Client: The target is Isochorismatase-like domain-containing protein: MPTAVHTPHSALLIIDVQVNVVAEAYEREQTIENINTALSRARAAGAPVVWVQHSEDGLERGSDGWAIVPELLPHEGELHVYKTYGDAFEDTDLEAQLDAKDVRTLVVCGAQTDFCVRSTIHSGLTRGFNVTLVGDAHTTDDLSGYGAPTPNRVVAHTNMYWAGQRAPGRKAAVVNAAEVEFV

The starting minibinder is: SDLEAEIYRGMHNMRYGLKDLKRGSTSAKKVKRALKKLKAMVEEAGNPELEKMFEHMERRFEEIEEELERRRQ

This is the structural model for those sequences.
Amino acid sequence: MPTAVHTPHSALLIIDVQVNVVAEAYEREQTIENINTALSRARAAGAPVVWVQHSEDGLERGSDGWAIVPELLPHEGELHVYKTYGDAFEDTDLEAQLDAKDVRTLVVCGAQTDFCVRSTIHSGLTRGFNVTLVGDAHTTDDLSGYGAPTPNRVVAHTNMYWAGQRAPGRKAAVVNAAEVEFV
Amino acid sequence: SDLEAEIYRGMHNMRYGLKDLKRGSTSAKKVKRALKKLKAMVEEAGNPELEKMFEHMERRFEEIEEELERRRQ
């Protein structure tokens, strides 16, 4: 009989799509619309949805700026992870919650492309998960005045970078929201 | 250095402060006070890269203030 190893479950991770995190994000409205598309597909497939929220000085848990954006509506029974480091696995119960749902594939969207998203997709791959980045459903701020590339280049580079990632027995992939699948 | 690490953290926190200012959940007076403290640290460090980053942050503050003033008109 097939085992869970041959038919891994997948979960949608929505990273830090919070009022102050995405307030001035590159292509904010289109990105959130694409996140909603991936969210609808996850729900239709019965896949777990994990809402990740970050807090730190200046982004306090419970503040108006900390809240998930009003354009996204968590449903009762969906999972929540609260983090204080860039990597959503660091000092959180994320891995335990995924293991409890027999999840071995992460479908990742959110913000910021070059911070929490970057840290989390690498961490997931290292920890043994397959990691699909939703290529049109992550974004970042314009930090070019601080030495970063422009945000359109950060997003495009990250998609190119992630599509080329390799790991033994694990898969990295980039798939757009309209084509993302959950099992 | 410890001073430079503190400056990076302060600049990171200030970016949220600027978003709060634009949203109206903090005052320009509070943000200006925080910028003044950060400026003193940047001047103490003497690092040209941090100076450029801080100057950019000051310009963002000024742009937000100008935008908010236009909205009131």
């Amino acid at each position: 009989m097939p085992t869970a190893v041959h038919t891994p479950h997948s979960a949608l991770l929505i990273i830090d799509v919070q009022v102050n995190v995405v307030a001035e994000a590159y292509e904010r409205e289109q990105t959130i619309e694409n996140i909603n598309t991936a969210l609808s597909r996850a729900r239709a497939a019965g896949a777990p949805v994990v809402w990740v929220q970050h807090s730190e000085d200046g982004l306090e848990r419970g503040s108006d700026g900390w809240a998930i954006v009003p354009e996204l509506l968590p449903h009762e029974g969906e999972l929540h992870v609260y983090k204080t480091y860039g990597d959503a696995f660091e000092d959180t119960d994320l891995e335990a919650q995924l293991d409890a749902k027999d999840v071995r594939t992460l479908v990742v969207c959110g913000a910021q492309t070059d911070f929490c998203v970057r840290s989390t997709i690498h961490s997931g791959l290292t920890r043994g998960f397959n990691v699909t980045l939703v290529g049109d459903a992550h974004t970042t701020d314009d930090l070019s005045g601080y030495g970063a590339p422009t945000p359109n280049r950060v997003v495009a580079h990250t998609n190119m970078y992630w599509a080329g990632q390799r790991a033994p027995g694990r898969k990295a992939a980039v798939v757009n929201a309209a084509e993302v699948e959950f099992v | 250095s410890d001073l430079e690490a503190e400056i990076y953290r302060g600049m990171h926190n200030m970016r949220y402060g600027l978003k709060d200012l634009k949203r109206g959940s903090t005052s320009a007076k509070k943000v200006k006070r925080a910028l003044k403290k950060l400026k003193a640290m940047v001047e103490e460090a003497g690092n040209p890269e941090l100076e450029k980053m801080f100057e950019h942050m000051e310009r963002r503050f000024e742009e937000i203030e100008e935008e908010l003033e236009r909205r009131r008109q």

Consultant: Every structure and binding outcome here is a computer prediction, not a measurement.

Client: The binder's Met53, in helix 3, rests against the target's Tyr146. Does M53I undermine what the starting design is predicted to do well?

Consultant: Yes, it severely undermines predicted binding, and no reliable bound arrangement emerges. Isoleucine branches near the backbone and may lack methionine's flexible reach toward that ring.

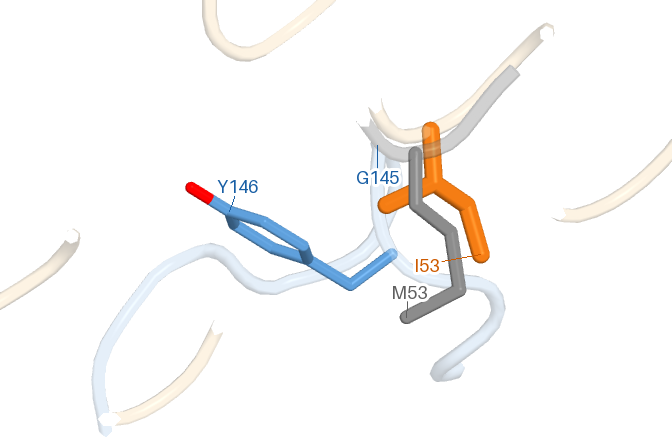
M53I beside target Gly145 and Tyr146, with the old side chain gray, the new one orange and target residues blue. Dashes in these pictures mark polar contacts in a single prediction; only those that persist from model to model count as bonds in the text.

Client: Binder Arg60, also in helix 3, forms a salt bridge with target Glu24. Would R60P count as affinity-maturing?

Consultant: No, it erodes predicted affinity. The binder's placement becomes uncertain, plausibly because proline both removes the charge and disrupts the helix.

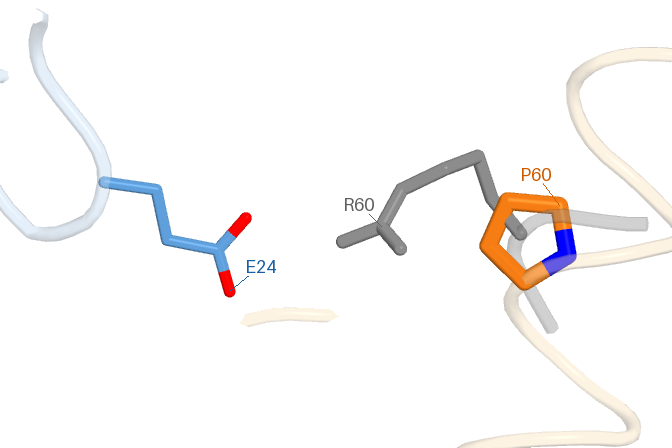
R60P with target Glu24.

Client: Could R60N, replacing that same partner of Glu24, cost the binder some grip?

Consultant: Yes, the modelled grip loosens, again without a dependable complex. Asparagine is short, neutral and a poor helix former, any of which might matter.

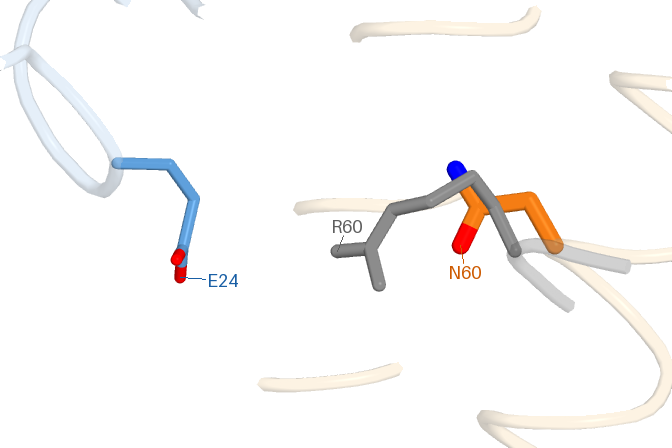
R60N with target Glu24.

Client: In binder helix 1, Asn13 touches target Asp57, while Arg23 lies against target Val19 and hydrogen-bonds to Asn20. Does N13Q+R23A undermine the current lead?

Consultant: Yes, this design is predicted to bind less well. Gln13 still meets Asp57, but Ala23 has no lasting contact. Losing arginine's reach is the likely cause, though the replacements are not tested separately.

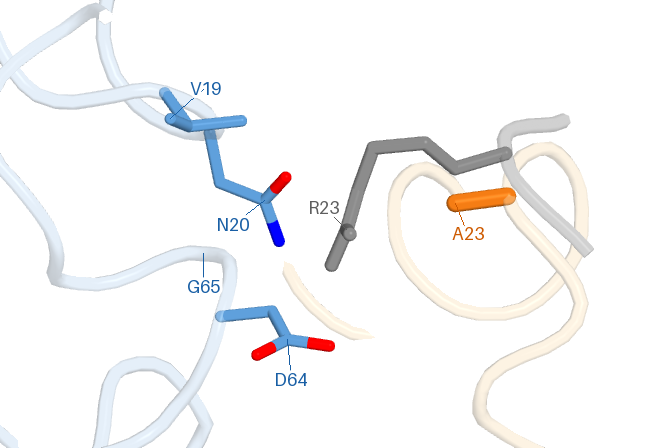
R23A with target Val19, Asn20, Asp64 and Gly65.

Client: Binder Asp20 hydrogen-bonds to target Asn20. Would D20T mature affinity?

Consultant: No, computed affinity falls, and the new contacts are unclear. Branched threonine may miss that hydrogen bond and sit less comfortably in the helix.

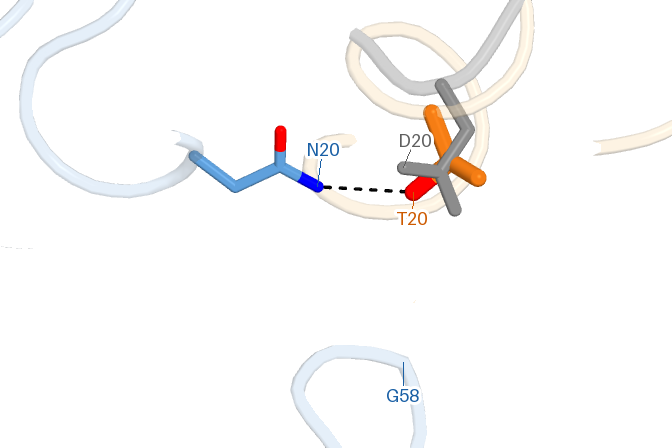
D20T with target Asn20 and Gly58.

Client: Binder His12 hydrogen-bonds to target Glu56, and binder Arg15 leans on target Leu143 and Tyr146. Could H12Y+R15K cost some grip?

Consultant: Yes, the predicted grip weakens, with no trustworthy placement. Tyrosine may fit poorly beside Glu56, or lysine may cover the hydrophobic pair less well; neither can be singled out.

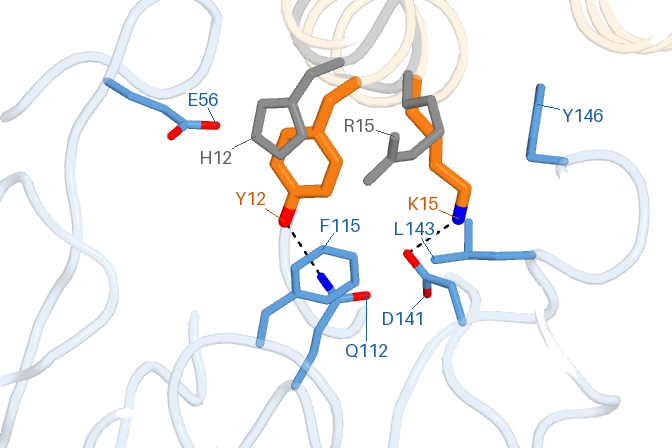
H12Y+R15K with target residues including Glu56, Leu143 and Tyr146.

Client: Binder Lys19 forms a salt bridge with target Asp141 and hydrogen-bonds to the backbone of Asn20 and Val21. Binder Asp20 also bonds to Asn20. Does K19R+D20G undermine the current lead?

Consultant: Yes, predicted binding suffers greatly, and no convincing complex forms. Arginine's broad tip may not fit lysine's site, while glycine may loosen the helix. Either or both could be responsible.

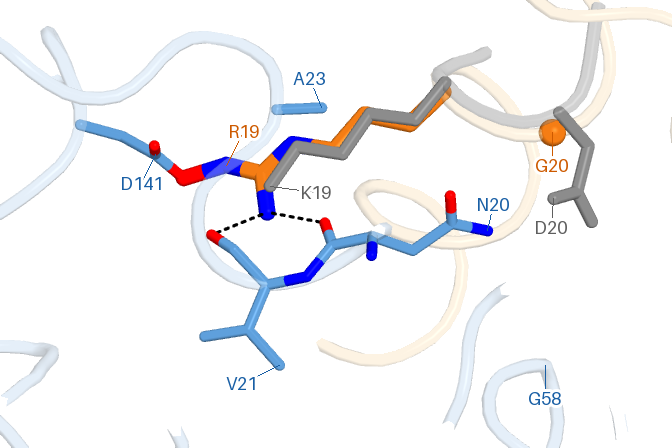
K19R+D20G with target residues including Asn20, Val21 and Asp141.

Client: Would H12R, replacing the binder histidine that bonds to target Glu56, be affinity-maturing?

Consultant: Yes, it matures predicted affinity and becomes the current lead. Arg12 lies along Glu56 and forms a salt bridge with it, although binder Lys19 loses its bond to target Val21. A dependable positive charge probably suits this acidic spot better than mostly neutral histidine.

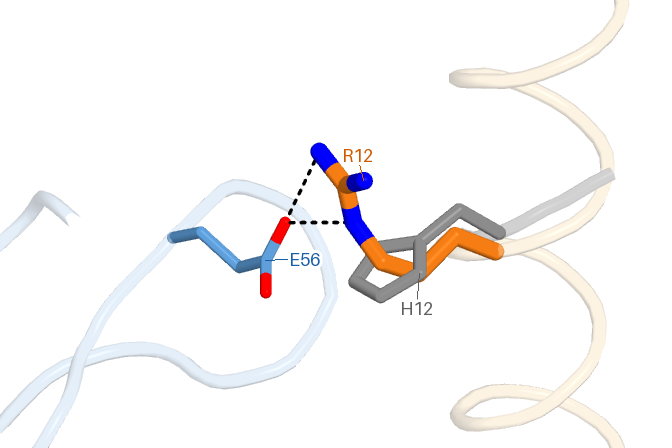
H12R with target Glu56.

Client: Binder Asn13 touches target Asp57, while Ser25, in a binder loop, has no regular partner. Could N13Q+S25K cost some grip?

Consultant: No, the modelled grip tightens, and both replacements carry forward. Gln13 keeps the Asp57 contact, and Lys25 just grazes target Asp64. Binder Tyr16 gains a hydrogen bond to target Glu56, and binder Arg23 a salt bridge to Asp64. Binder Lys19 regains target Val21 but leaves Ala23. The benefit may come from this wider settling, and neither replacement earns sole credit.

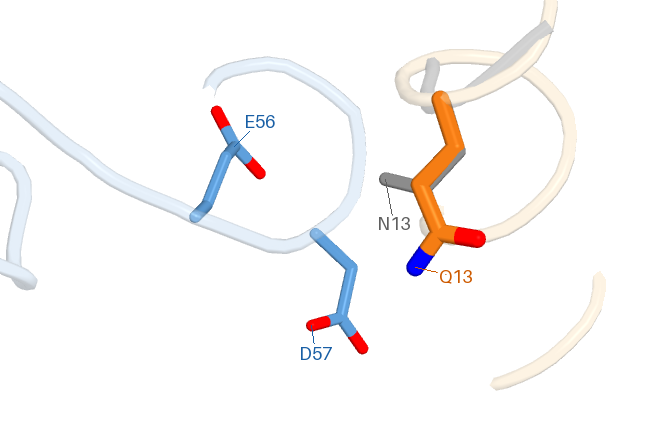
N13Q with target Glu56 and Asp57.

Client: Gly17, in binder helix 1, makes no sustained target contact. Does G17R undermine the current lead?

Consultant: No, it builds on it in the predictions and is kept. Arg17 reaches target Gly58, and binder Gln13 now touches and hydrogen-bonds to target Glu56, while the bonds just gained by Tyr16, Lys19 and Arg23 disappear. Replacing glycine probably steadies the helix as well as adding contact surface.

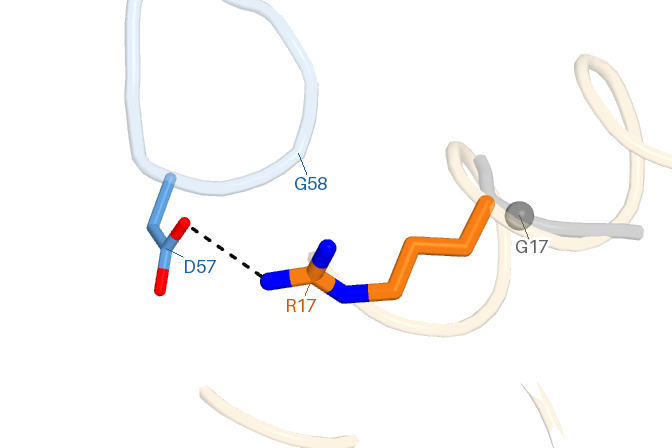
G17R with target Asp57 and Gly58.

Client: Binder Lys19 still holds the target's Asn20 backbone and pairs with Asp141. Would K19Y mature affinity?

Consultant: No, it erodes expected affinity. Tyr19 touches target Asn20, Ala23 and Glu24 and hydrogen-bonds to Asp141, but the salt bridge and backbone bond vanish, and binder Arg17 leaves target Gly58. Added surface apparently cannot replace lysine's charged tip.

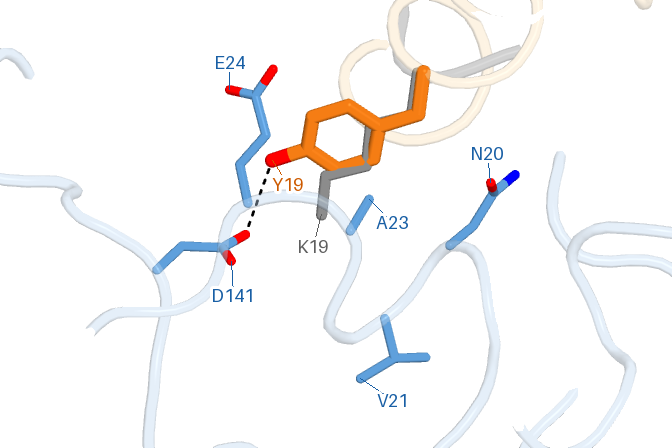
K19Y with target Asn20, Val21, Ala23, Glu24 and Asp141.

Client: In the current lead, binder Lys25 sits against target Asp64 in a salt bridge. Could K25Y cost some grip?

Consultant: Yes, the computed grip loosens. Tyr25 touches Asp64 without pairing charges, binder Gln13 loses its hydrogen bond to target Glu56, and binder Arg23 leaves target Val19. The bulky ring may unsettle the wider interface.

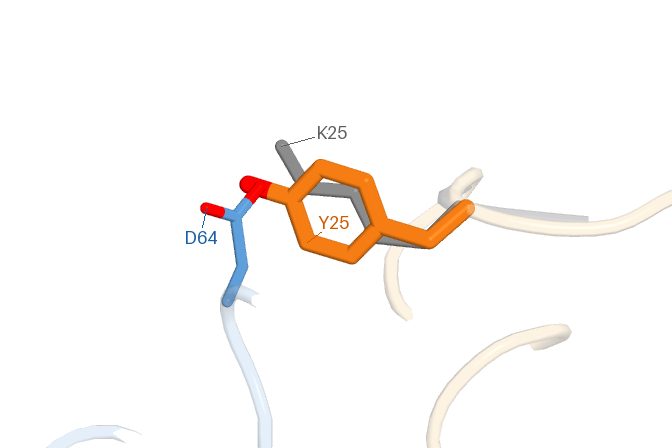
K25Y with target Asp64.

Client: Glu44, in binder helix 2, has no stable target contact. Does E44Q undermine the current lead?

Consultant: No, it keeps pace in predicted binding, so the lead stands. Gln44 also stays clear of the target, which probably explains the indifference.

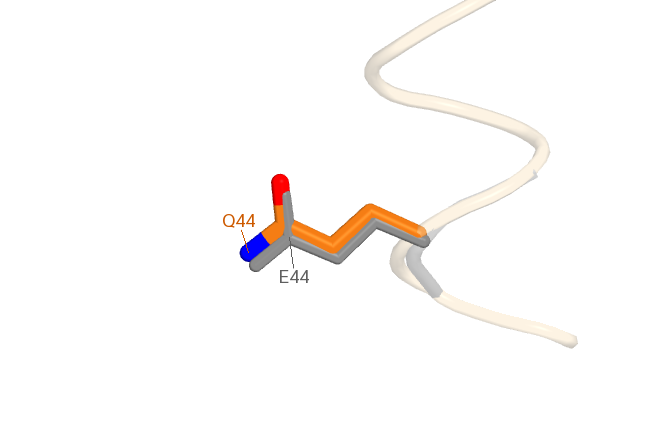
E44Q, with no target residue near enough to draw.

Client: Would R60K, replacing the binder arginine paired with target Glu24, be affinity-maturing?

Consultant: No, predicted affinity stays about flat, and Arg60 remains. Lys60 loses the salt bridge and only brushes target Tyr146, so that bridge seems dispensable here. Given proline and asparagine earlier, helix compatibility or general positive charge may matter more.

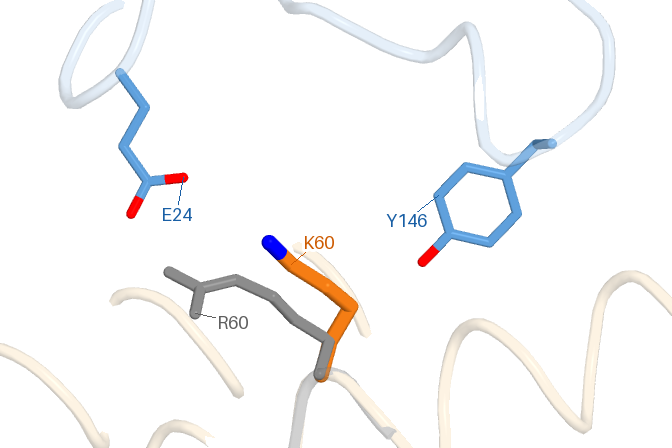
R60K with target Glu24 and Tyr146.

Client: Could K25G, removing the binder lysine paired with target Asp64, cost some grip?

Consultant: No, the modelled grip stays much as before, and the lead is unchanged. Gly25 makes no persistent contact, so tyrosine's penalty more likely reflects its bulk than the missing salt bridge.

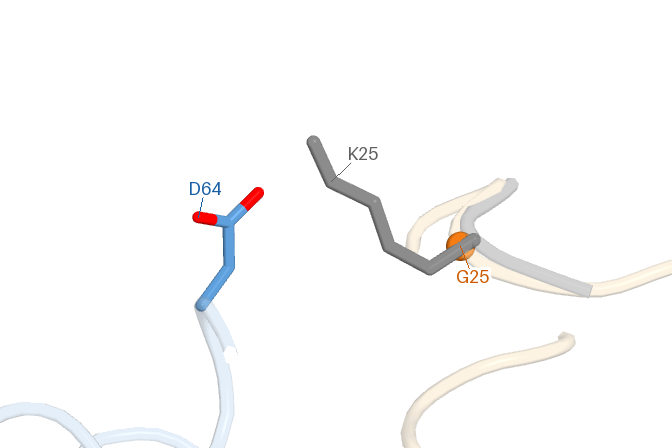
K25G with target Asp64.

Client: Which design comes out best overall?

Consultant: H12R+N13Q+G17R+S25K, predicted to bind far better than the start, with a confidently modelled interface: SDLEAEIYRGMRQMRYRLKDLKRGKTSAKKVKRALKKLKAMVEEAGNPELEKMFEHMERRFEEIEEELERRRQ

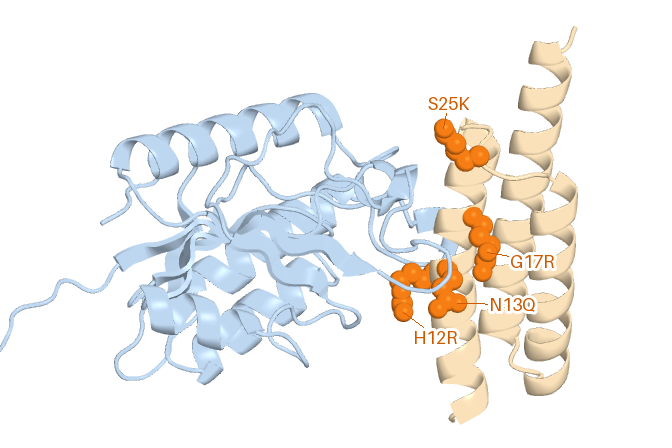
The whole final complex, with the target pale blue, the binder pale orange and side chains that differ from the start as orange spheres.

Client: What does this target want from a binder?

Consultant: The predictions favor a binder whose helix 1 offers long polar and positive side chains to the target's Glu56, Asp57 and Gly58 loop: arginine at 12 and 17, with less direct support for glutamine at 13. They also favor keeping Lys19 for target Asp141 and Asn20, and Asp20 and probably Arg23 for Asn20. In helix 3, they prefer flexible methionine at 53 against target Tyr146, and arginine or lysine at 60.

Binder Arg15, His56 and Met57 also surround Tyr146, binder Tyr16 spans target Val21 and Leu59, and binder Lys22 pairs with target Glu24, though none is tested alone. Binder position 25 accepts lysine or glycine, and 44 tolerates glutamine. The predictions discourage tyrosine at 19 or 25, isoleucine at 53, threonine at 20, and proline or asparagine at 60.